Designing a minibinder against a Peribacillus ArpU family regulator

The binder covered a largely helical surface, with acidic side chains set among hydrophobic ones, on the ArpU family phage packaging/lysis transcriptional regulator from Peribacillus. It was a 66-residue minibinder that reached this surface with three helices and a loop.

Target sequence: MKQETLYTAEKKILDGAEYKALQRMVKEQLKLYRALNVRLQNKRECEAAGIGRLFPSIRENYIMDDLKVKQIDRALEDGLDAVEREIIELKYLQPSIPTDVQVYMDIYLEKTNYYQKKKSAVISIAYALGMI

Starting binder: GIDDLDFEGLSNPMARKAYRLAAQAELMEEDGMSKKDAVKYTRENYDEVYEGFRRLKAANEARRAQ

Co-folded model of the target and the binder:
């Protein structure tokens, strides 16, 4: 019996329209993840100082924010290889978004290899987060 | 140097990136590597670099708790 890893199942072929939709969903969650990290750090600082909230809030759903950050952290740490992680960090997780060309030139990757790795990274993240 | 990094205010991936870039700079400065070779080294030795990051992050957090 041939053993396939969960990663092989995660990398099933998607058509171009499906991939583009998935890329948009992953991009939006990574943008939210950046904002959530700032929010959670502010919360932890208040808790460490023994202070409640410094600013009023219209929402009280911090438990889901913690869980989203943890799940995305695991997807990035455990779901990607080093090249894939490099790409995601540089392309999506900075305050200023570089072009793809700037990213693959900065990390000395050939163009085709870069886009293959970027696609694999997006699919791996999507699978880890249950989007597919 | 690299041991002086403080990750306060950074998400985990941004802290990891900062550590990786500092490791590359140290390889260039201390070992005479080109930028290209330093980038390749940290990629090829990811587990070692990542464990260094994890230790420093834990030390940062322990220091802050005092």
């Amino acid at each position: 019996m041939k053993q396939e890893t969960l990663y092989t199942a995660e990398k099933k072929i998607l058509d171009g329209a499906e991939y583009k939709a998935l890329q948009r969903m992953v991009k939006e969650q990574l943008k939210l993840y950046r904002a959530l990290n700032v929010r959670l750090q502010n919360k932890r600082e208040c808790e460490a100082a023994g202070i409640g909230r410094l600013f009023p809030s219209i929402r009280e759903n911090y438990i889901m924010d913690d869980l989203k950050v943890k799940q995305i952290d695991r997807a990035l740490e455990d779901g990607l290889d080093a090249v894939e992680r490099e790409i995601i960090e540089l392309k999506y997780l900075q305050p200023s978004i570089p072009t793809d060309v700037q990213v693959y030139m900065d990390i000395y990757l050939e163009k085709t290899n870069y886009y293959q790795k970027k696609k694999s990274a997006v699919i791996s993240i999507a699978y880890a987060l249950g989007m597919i | 140097g690299i041991d002086d990094l403080d990750f306060e205010g950074l998400s985990n991936p941004m802290a990891r990136k900062a550590y990786r870039l500092a490791a590359q700079a140290e390889l260039m400065e201390e070992d005479g590597m080109s930028k290209k070779d330093a980038v390749k080294y940290t990629r090829e030795n990811y587990d070692e670099v990542y464990e260094g990051f994890r230790r420093l992050k834990a030390a940062n957090e322990a220091r802050r708790a005092q």

All structures and effects on binding were computed predictions, and none was measured. Each candidate was made from the best design so far, and its swaps were carried forward only if it improved on that design.

The first candidate was R16Y, in helix 1. Binder Arg16 formed salt bridges with target Glu77 and Glu89 but also lay against the positively charged Arg85. Binding after R16Y was predicted to be much stronger, and the swap was kept. Tyr16 only grazed target Arg85 and Glu89, while binder Met14 gained contact with Glu89 and binder Asn12 lost its hydrogen bond to Glu77. Relief of charge repulsion may have outweighed the lost salt bridges.

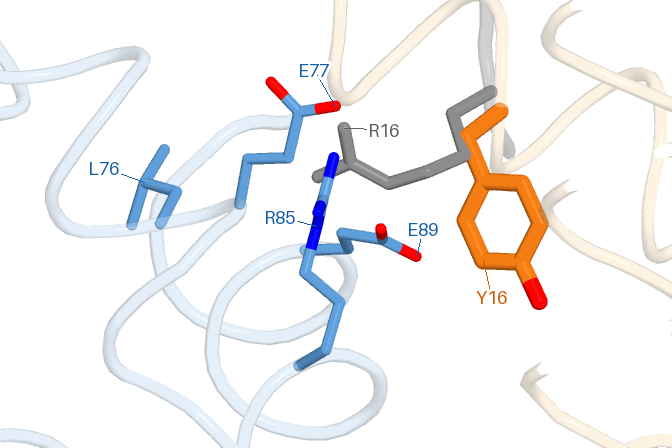
R16Y, with the old side chain gray, the new one orange, and target Leu76, Glu77, Arg85 and Glu89 blue. The close-ups each come from a single predicted structure, whose polar contacts are dashed; some don't hold up in repeat predictions, and the text doesn't count them.

P13F+K36V changed binder Pro13, which sat against target Tyr33, Leu76 and Leu93, and Lys36 in helix 2, which rested on target Tyr108. Once both swaps were in place, the binder was predicted to hold the target far more loosely. No reliable bound arrangement emerged. Phenylalanine may have been too bulky, though the loss of Lys36 could also have mattered.

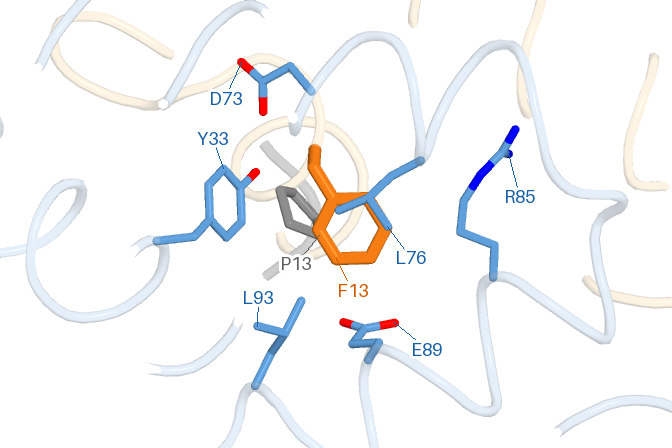
P13F among target Tyr33, Asp73, Leu76, Arg85, Glu89 and Leu93.

P13V changed only that proline, at the same hydrophobic patch. Built into the best design so far, it greatly loosened predicted binding. The binder could not be placed with confidence. Valine branches close to the backbone, which may have suited this spot near the start of helix 1 poorly.

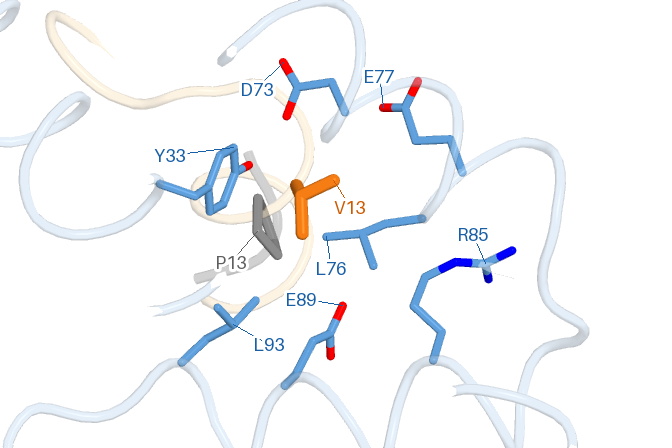
P13V among target Tyr33, Asp73, Leu76, Glu77, Arg85, Glu89 and Leu93.

P13A+Y46D replaced the proline again, along with Tyr46 in helix 3, which touched target Ala82. Under this pair, the modelled interface became stronger, and both swaps were kept. Ala13 lay against target Tyr33 and hydrogen-bonded to it through the backbone. Asp46 retained the Ala82 contact and added a salt bridge to target Arg85. Either a closer fit or the new charge pair could have explained the gain.

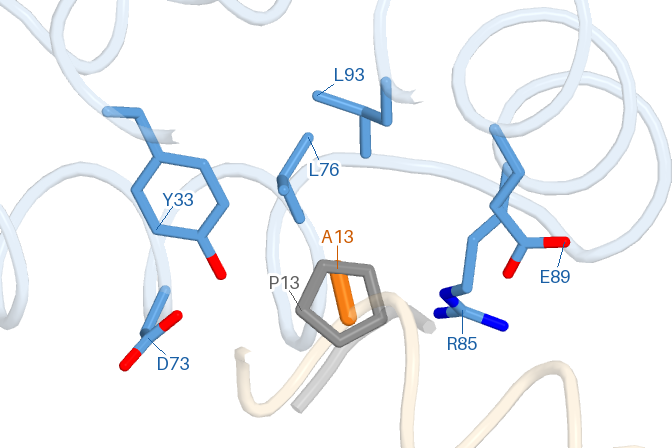
P13A among target Tyr33, Asp73, Leu76, Arg85, Glu89 and Leu93.

A13V+R20T altered the alanine on target Tyr33 and binder Arg20, which formed a salt bridge from helix 1 to target Glu89. Binding after these swaps was computed to be much weaker. The complex had no dependable geometry. The result echoed the earlier valine at position 13, but threonine also removed a charge that complemented the target.

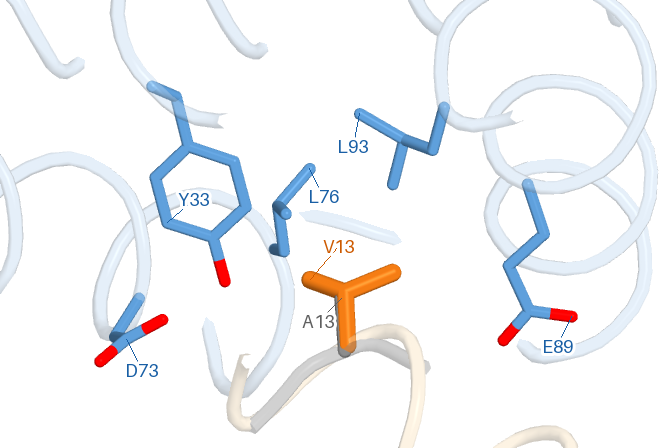
A13V laid onto the earlier design's pose, near target Tyr33, Asp73, Leu76, Glu89 and Leu93.

V39P+R43F fell in helix 2. Binder Val39 touched target Tyr108, while Arg43 lay on target Val83, paired with Glu86 and hydrogen-bonded to the backbone of Ile107. With both swaps made, the binder was expected to bind far more loosely. Its position on the target was uncertain. Proline could have disrupted the helix, and phenylalanine could supply neither of the arginine's polar interactions.

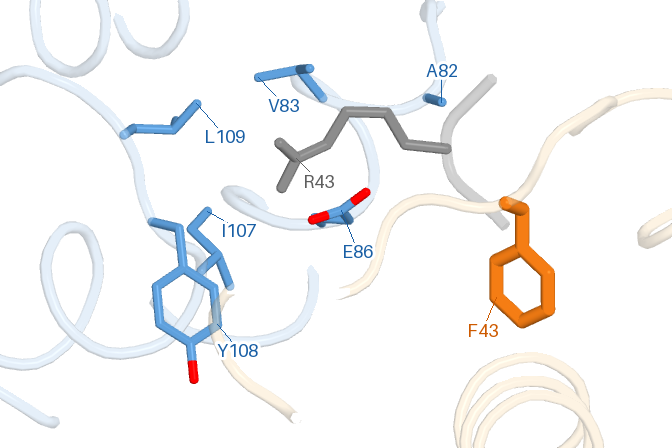
R43F laid onto the earlier design's pose, near target Ala82, Val83, Glu86, Ile107, Tyr108 and Leu109.

N12D+D46S changed Asn12 in helix 1, which only brushed target Tyr33 and Asp73, and binder Asp46, which met target Ala82 and Arg85. Introduced into the best design so far, the pair sharply loosened predicted binding. No trustworthy complex resulted. Asp12 may have been repelled by target Asp73, and serine could not keep the salt bridge to Arg85.

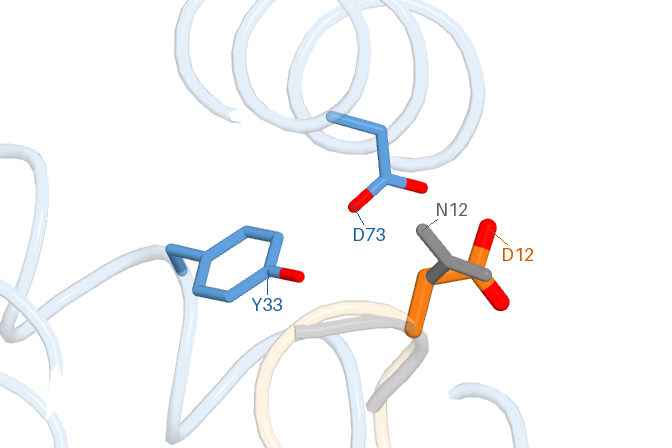
N12D laid onto the earlier design's pose, beside target Tyr33 and Asp73.

N12R alone replaced the same lightly engaged asparagine. Under this swap, the predicted interface became much weaker. Arg12 nevertheless rested on target Asp73 and formed a salt bridge with Glu77. These apparently favorable contacts did not explain the result.

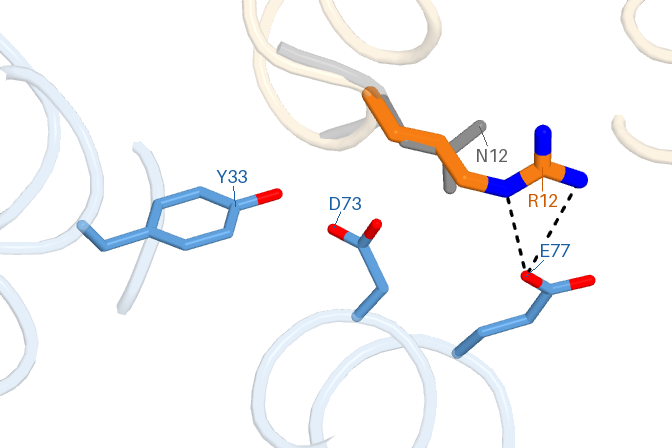
N12R beside target Tyr33, Asp73 and Glu77.

A13L+R20L put leucines in place of the alanine on target Tyr33 and the arginine paired with target Glu89. Binding afterward was predicted to be far weaker, with no clear placement of the binder. Crowding at position 13, loss of the salt bridge, or both were plausible causes.

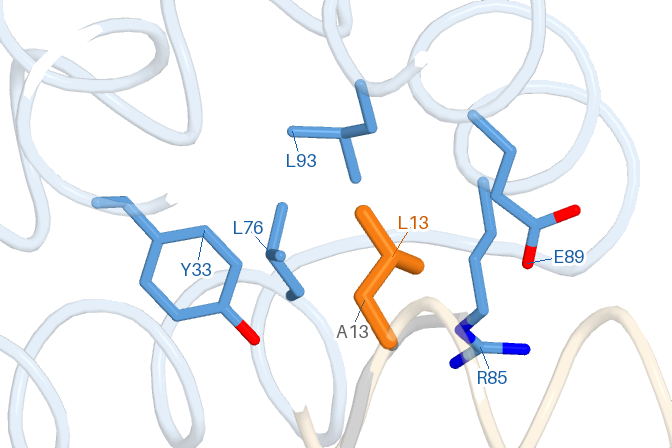
A13L laid onto the earlier design's pose, near target Tyr33, Leu76, Arg85, Glu89 and Leu93.

K17A shortened Lys17 in helix 1, which lay along target Glu89 and hydrogen-bonded to Gln94. Once it carried this swap, the binder was modelled as binding much more loosely. Ala17 still touched Glu89, but the hydrogen bond was gone. Binder Met14 traded target Glu89 for Arg34, and binder Val39 picked up target Ile107. The lysine's reach and charged tip probably helped seat the helix.

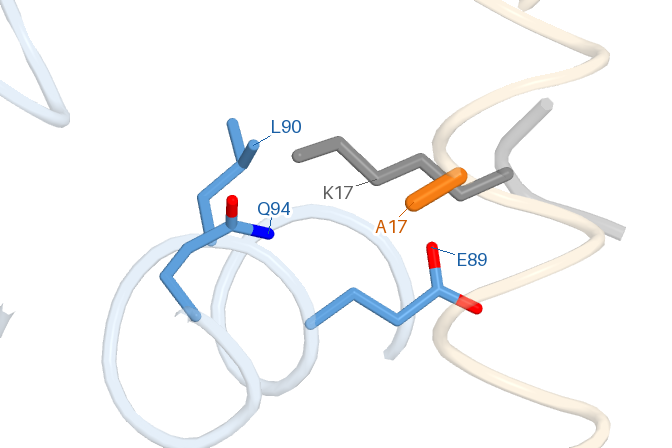
K17A beside target Glu89, Leu90 and Gln94.

K17F+R43Q replaced that lysine and binder Arg43, the partner of target Val83, Glu86 and Ile107. Engineered into the best design so far, the swaps greatly loosened computed binding. The bound arrangement was left in doubt. Both removed a positive charge beside a target glutamate, a likely cost that could not be apportioned between them.

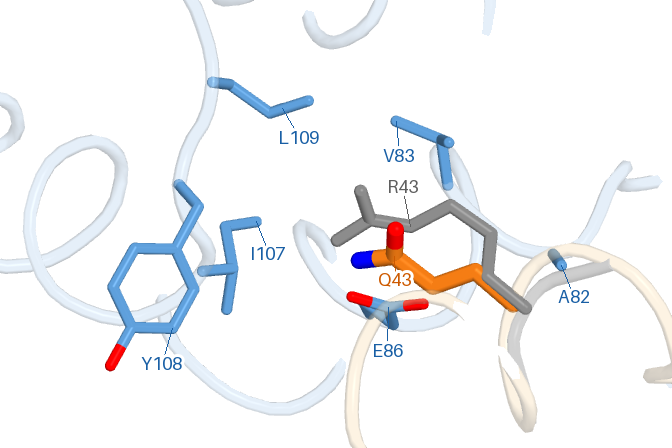
R43Q laid onto the earlier design's pose, near target Ala82, Val83, Glu86, Ile107, Tyr108 and Leu109.

N12D+R43L changed the asparagine near target Asp73 and the arginine paired with target Glu86. Under these swaps, the interface was predicted to become far weaker, and no convincing complex was found. Adding an acid and removing a base probably made the binder a poorer match for this acidic surface.

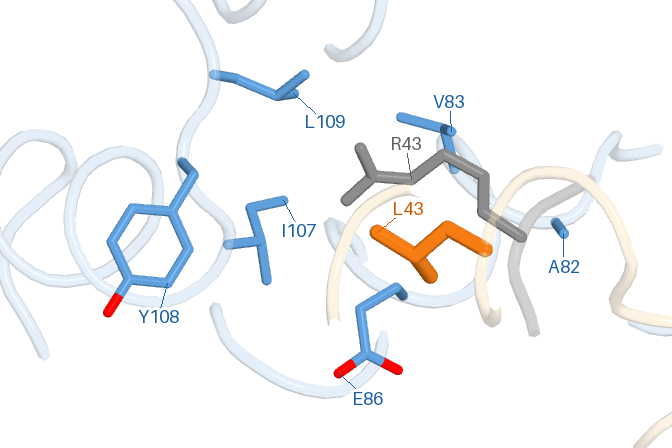
R43L near target Ala82, Val83, Glu86, Ile107, Tyr108 and Leu109.

Y16L+Y50L replaced binder Tyr16, by then resting on target Arg85, and Tyr50 in helix 3, which lay against target Glu77. Binding after the pair was predicted to be stronger, and both leucines were kept. Leu16 stayed on Arg85, while Leu50 only skimmed Glu77 and Arg85. Binder Asn12 now touched target Asp73 and hydrogen-bonded to Glu77, binder Arg43 reached target Ala82, and binder Glu8 was no longer close to the like-charged target Glu45. The smaller side chains may have let their neighbors settle more favorably.

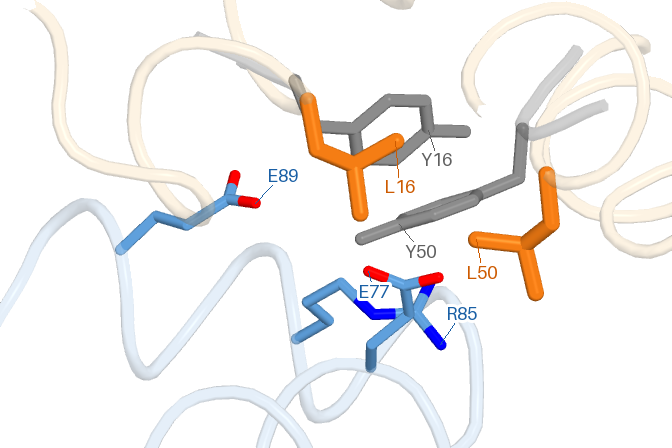
Y16L+Y50L beside target Glu77, Arg85 and Glu89.

N12R+K17L changed binder Asn12, with its new hold on target Asp73 and Glu77, and Lys17, which still met target Glu89 and Gln94. With these swaps in place, the binder was expected to bind far more loosely and could not be reliably positioned. Given K17A, losing the lysine was a plausible cause, although N12R had also fared badly alone.

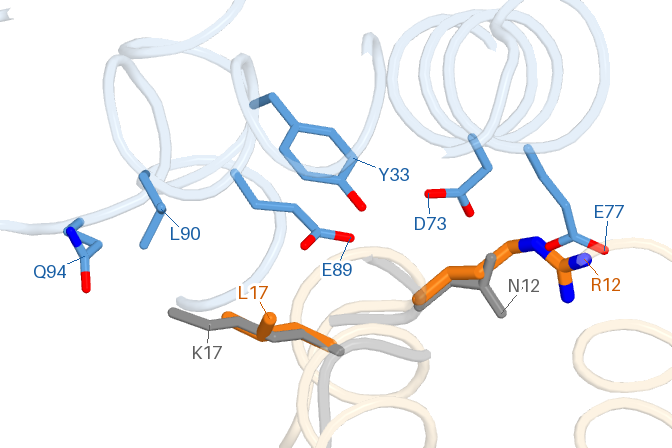
N12R+K17L laid onto the earlier design's pose, near target Tyr33, Asp73, Glu77, Glu89, Leu90 and Gln94.

N12R+E26R replaced the same asparagine together with Glu26, a helix 1 residue with no consistent target contact. Added to the best design so far, the pair tightened predicted binding and was kept. Arg12 lay on target Asp73 and formed a salt bridge with Glu77, while Arg26 made no lasting contact. Arg12 had made the same contacts when it fared badly, so they could not explain the difference. The leucines now at positions 16 and 50, or the more positive overall charge from E26R, may have helped.

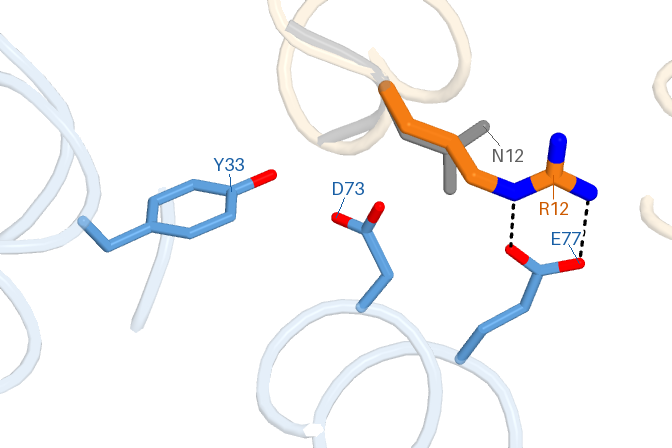
N12R beside target Tyr33, Asp73 and Glu77.

R20K+R43K exchanged two arginines for lysines. Binder Arg20 paired with target Glu89, and Arg43 engaged target Ala82, Val83, Glu86 and the Ile107 backbone. Under these swaps, the modelled interface became weaker. Lys20 kept its salt bridge, and Lys43 held on to Val83 and Ile107 but lost Ala82 and Glu86. This suggested that arginine's broader head was needed to span the partners of position 43, though neither swap was tried alone.

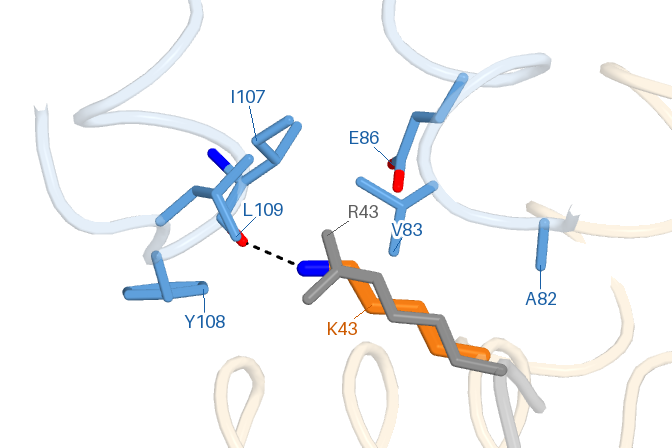
R43K near target Ala82, Val83, Glu86, Ile107, Tyr108 and Leu109.

The best design overall carried N12R+P13A+R16L+E26R+Y46D+Y50L. It had a confidently modelled interface and was predicted to bind far better than the starting binder.

Final binder: GIDDLDFEGLSRAMALKAYRLAAQARLMEEDGMSKKDAVKYTRENDDEVLEGFRRLKAANEARRAQ

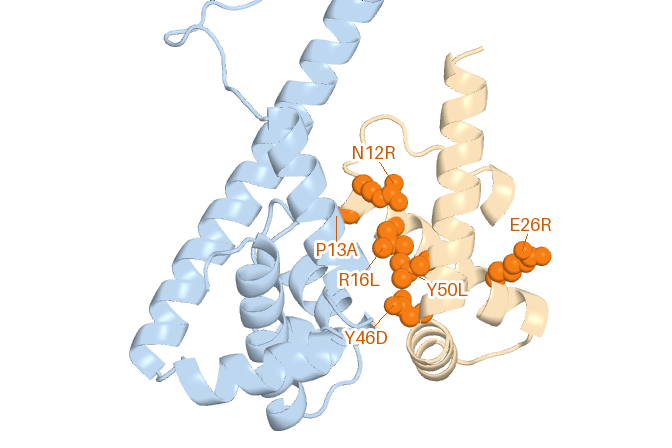
The final complex, with the target pale blue, the binder pale orange and the side chains that differ from the start as orange spheres.

The predictions favored a binder that met the target's charges with long, basic side chains: Lys17 at target Glu89 and Gln94, Arg20 at Glu89, and Arg43 between Glu86 and the Ile107 backbone. In the final complex, binder Arg12 and Arg54 also paired with target Glu77, and Arg54 with Asp78, although arginine at position 12 was favored only alongside certain other swaps. Around target Arg85, the preference was for an uncharged residue at binder position 16 and, as part of a pair, aspartate at 46.

The favored design also set a small alanine at position 13 against target Tyr33, Met14 against target Glu89 and Leu93, and Lys35, Lys36 and Val39 against target Tyr108, with leucines at 16 and 50. The predictions argued against a branched or bulky side chain at 13 and against losing Lys17. On the evidence of paired swaps only, they also disfavored aspartate at 12, proline within helix 2, and replacing Arg20 or Arg43.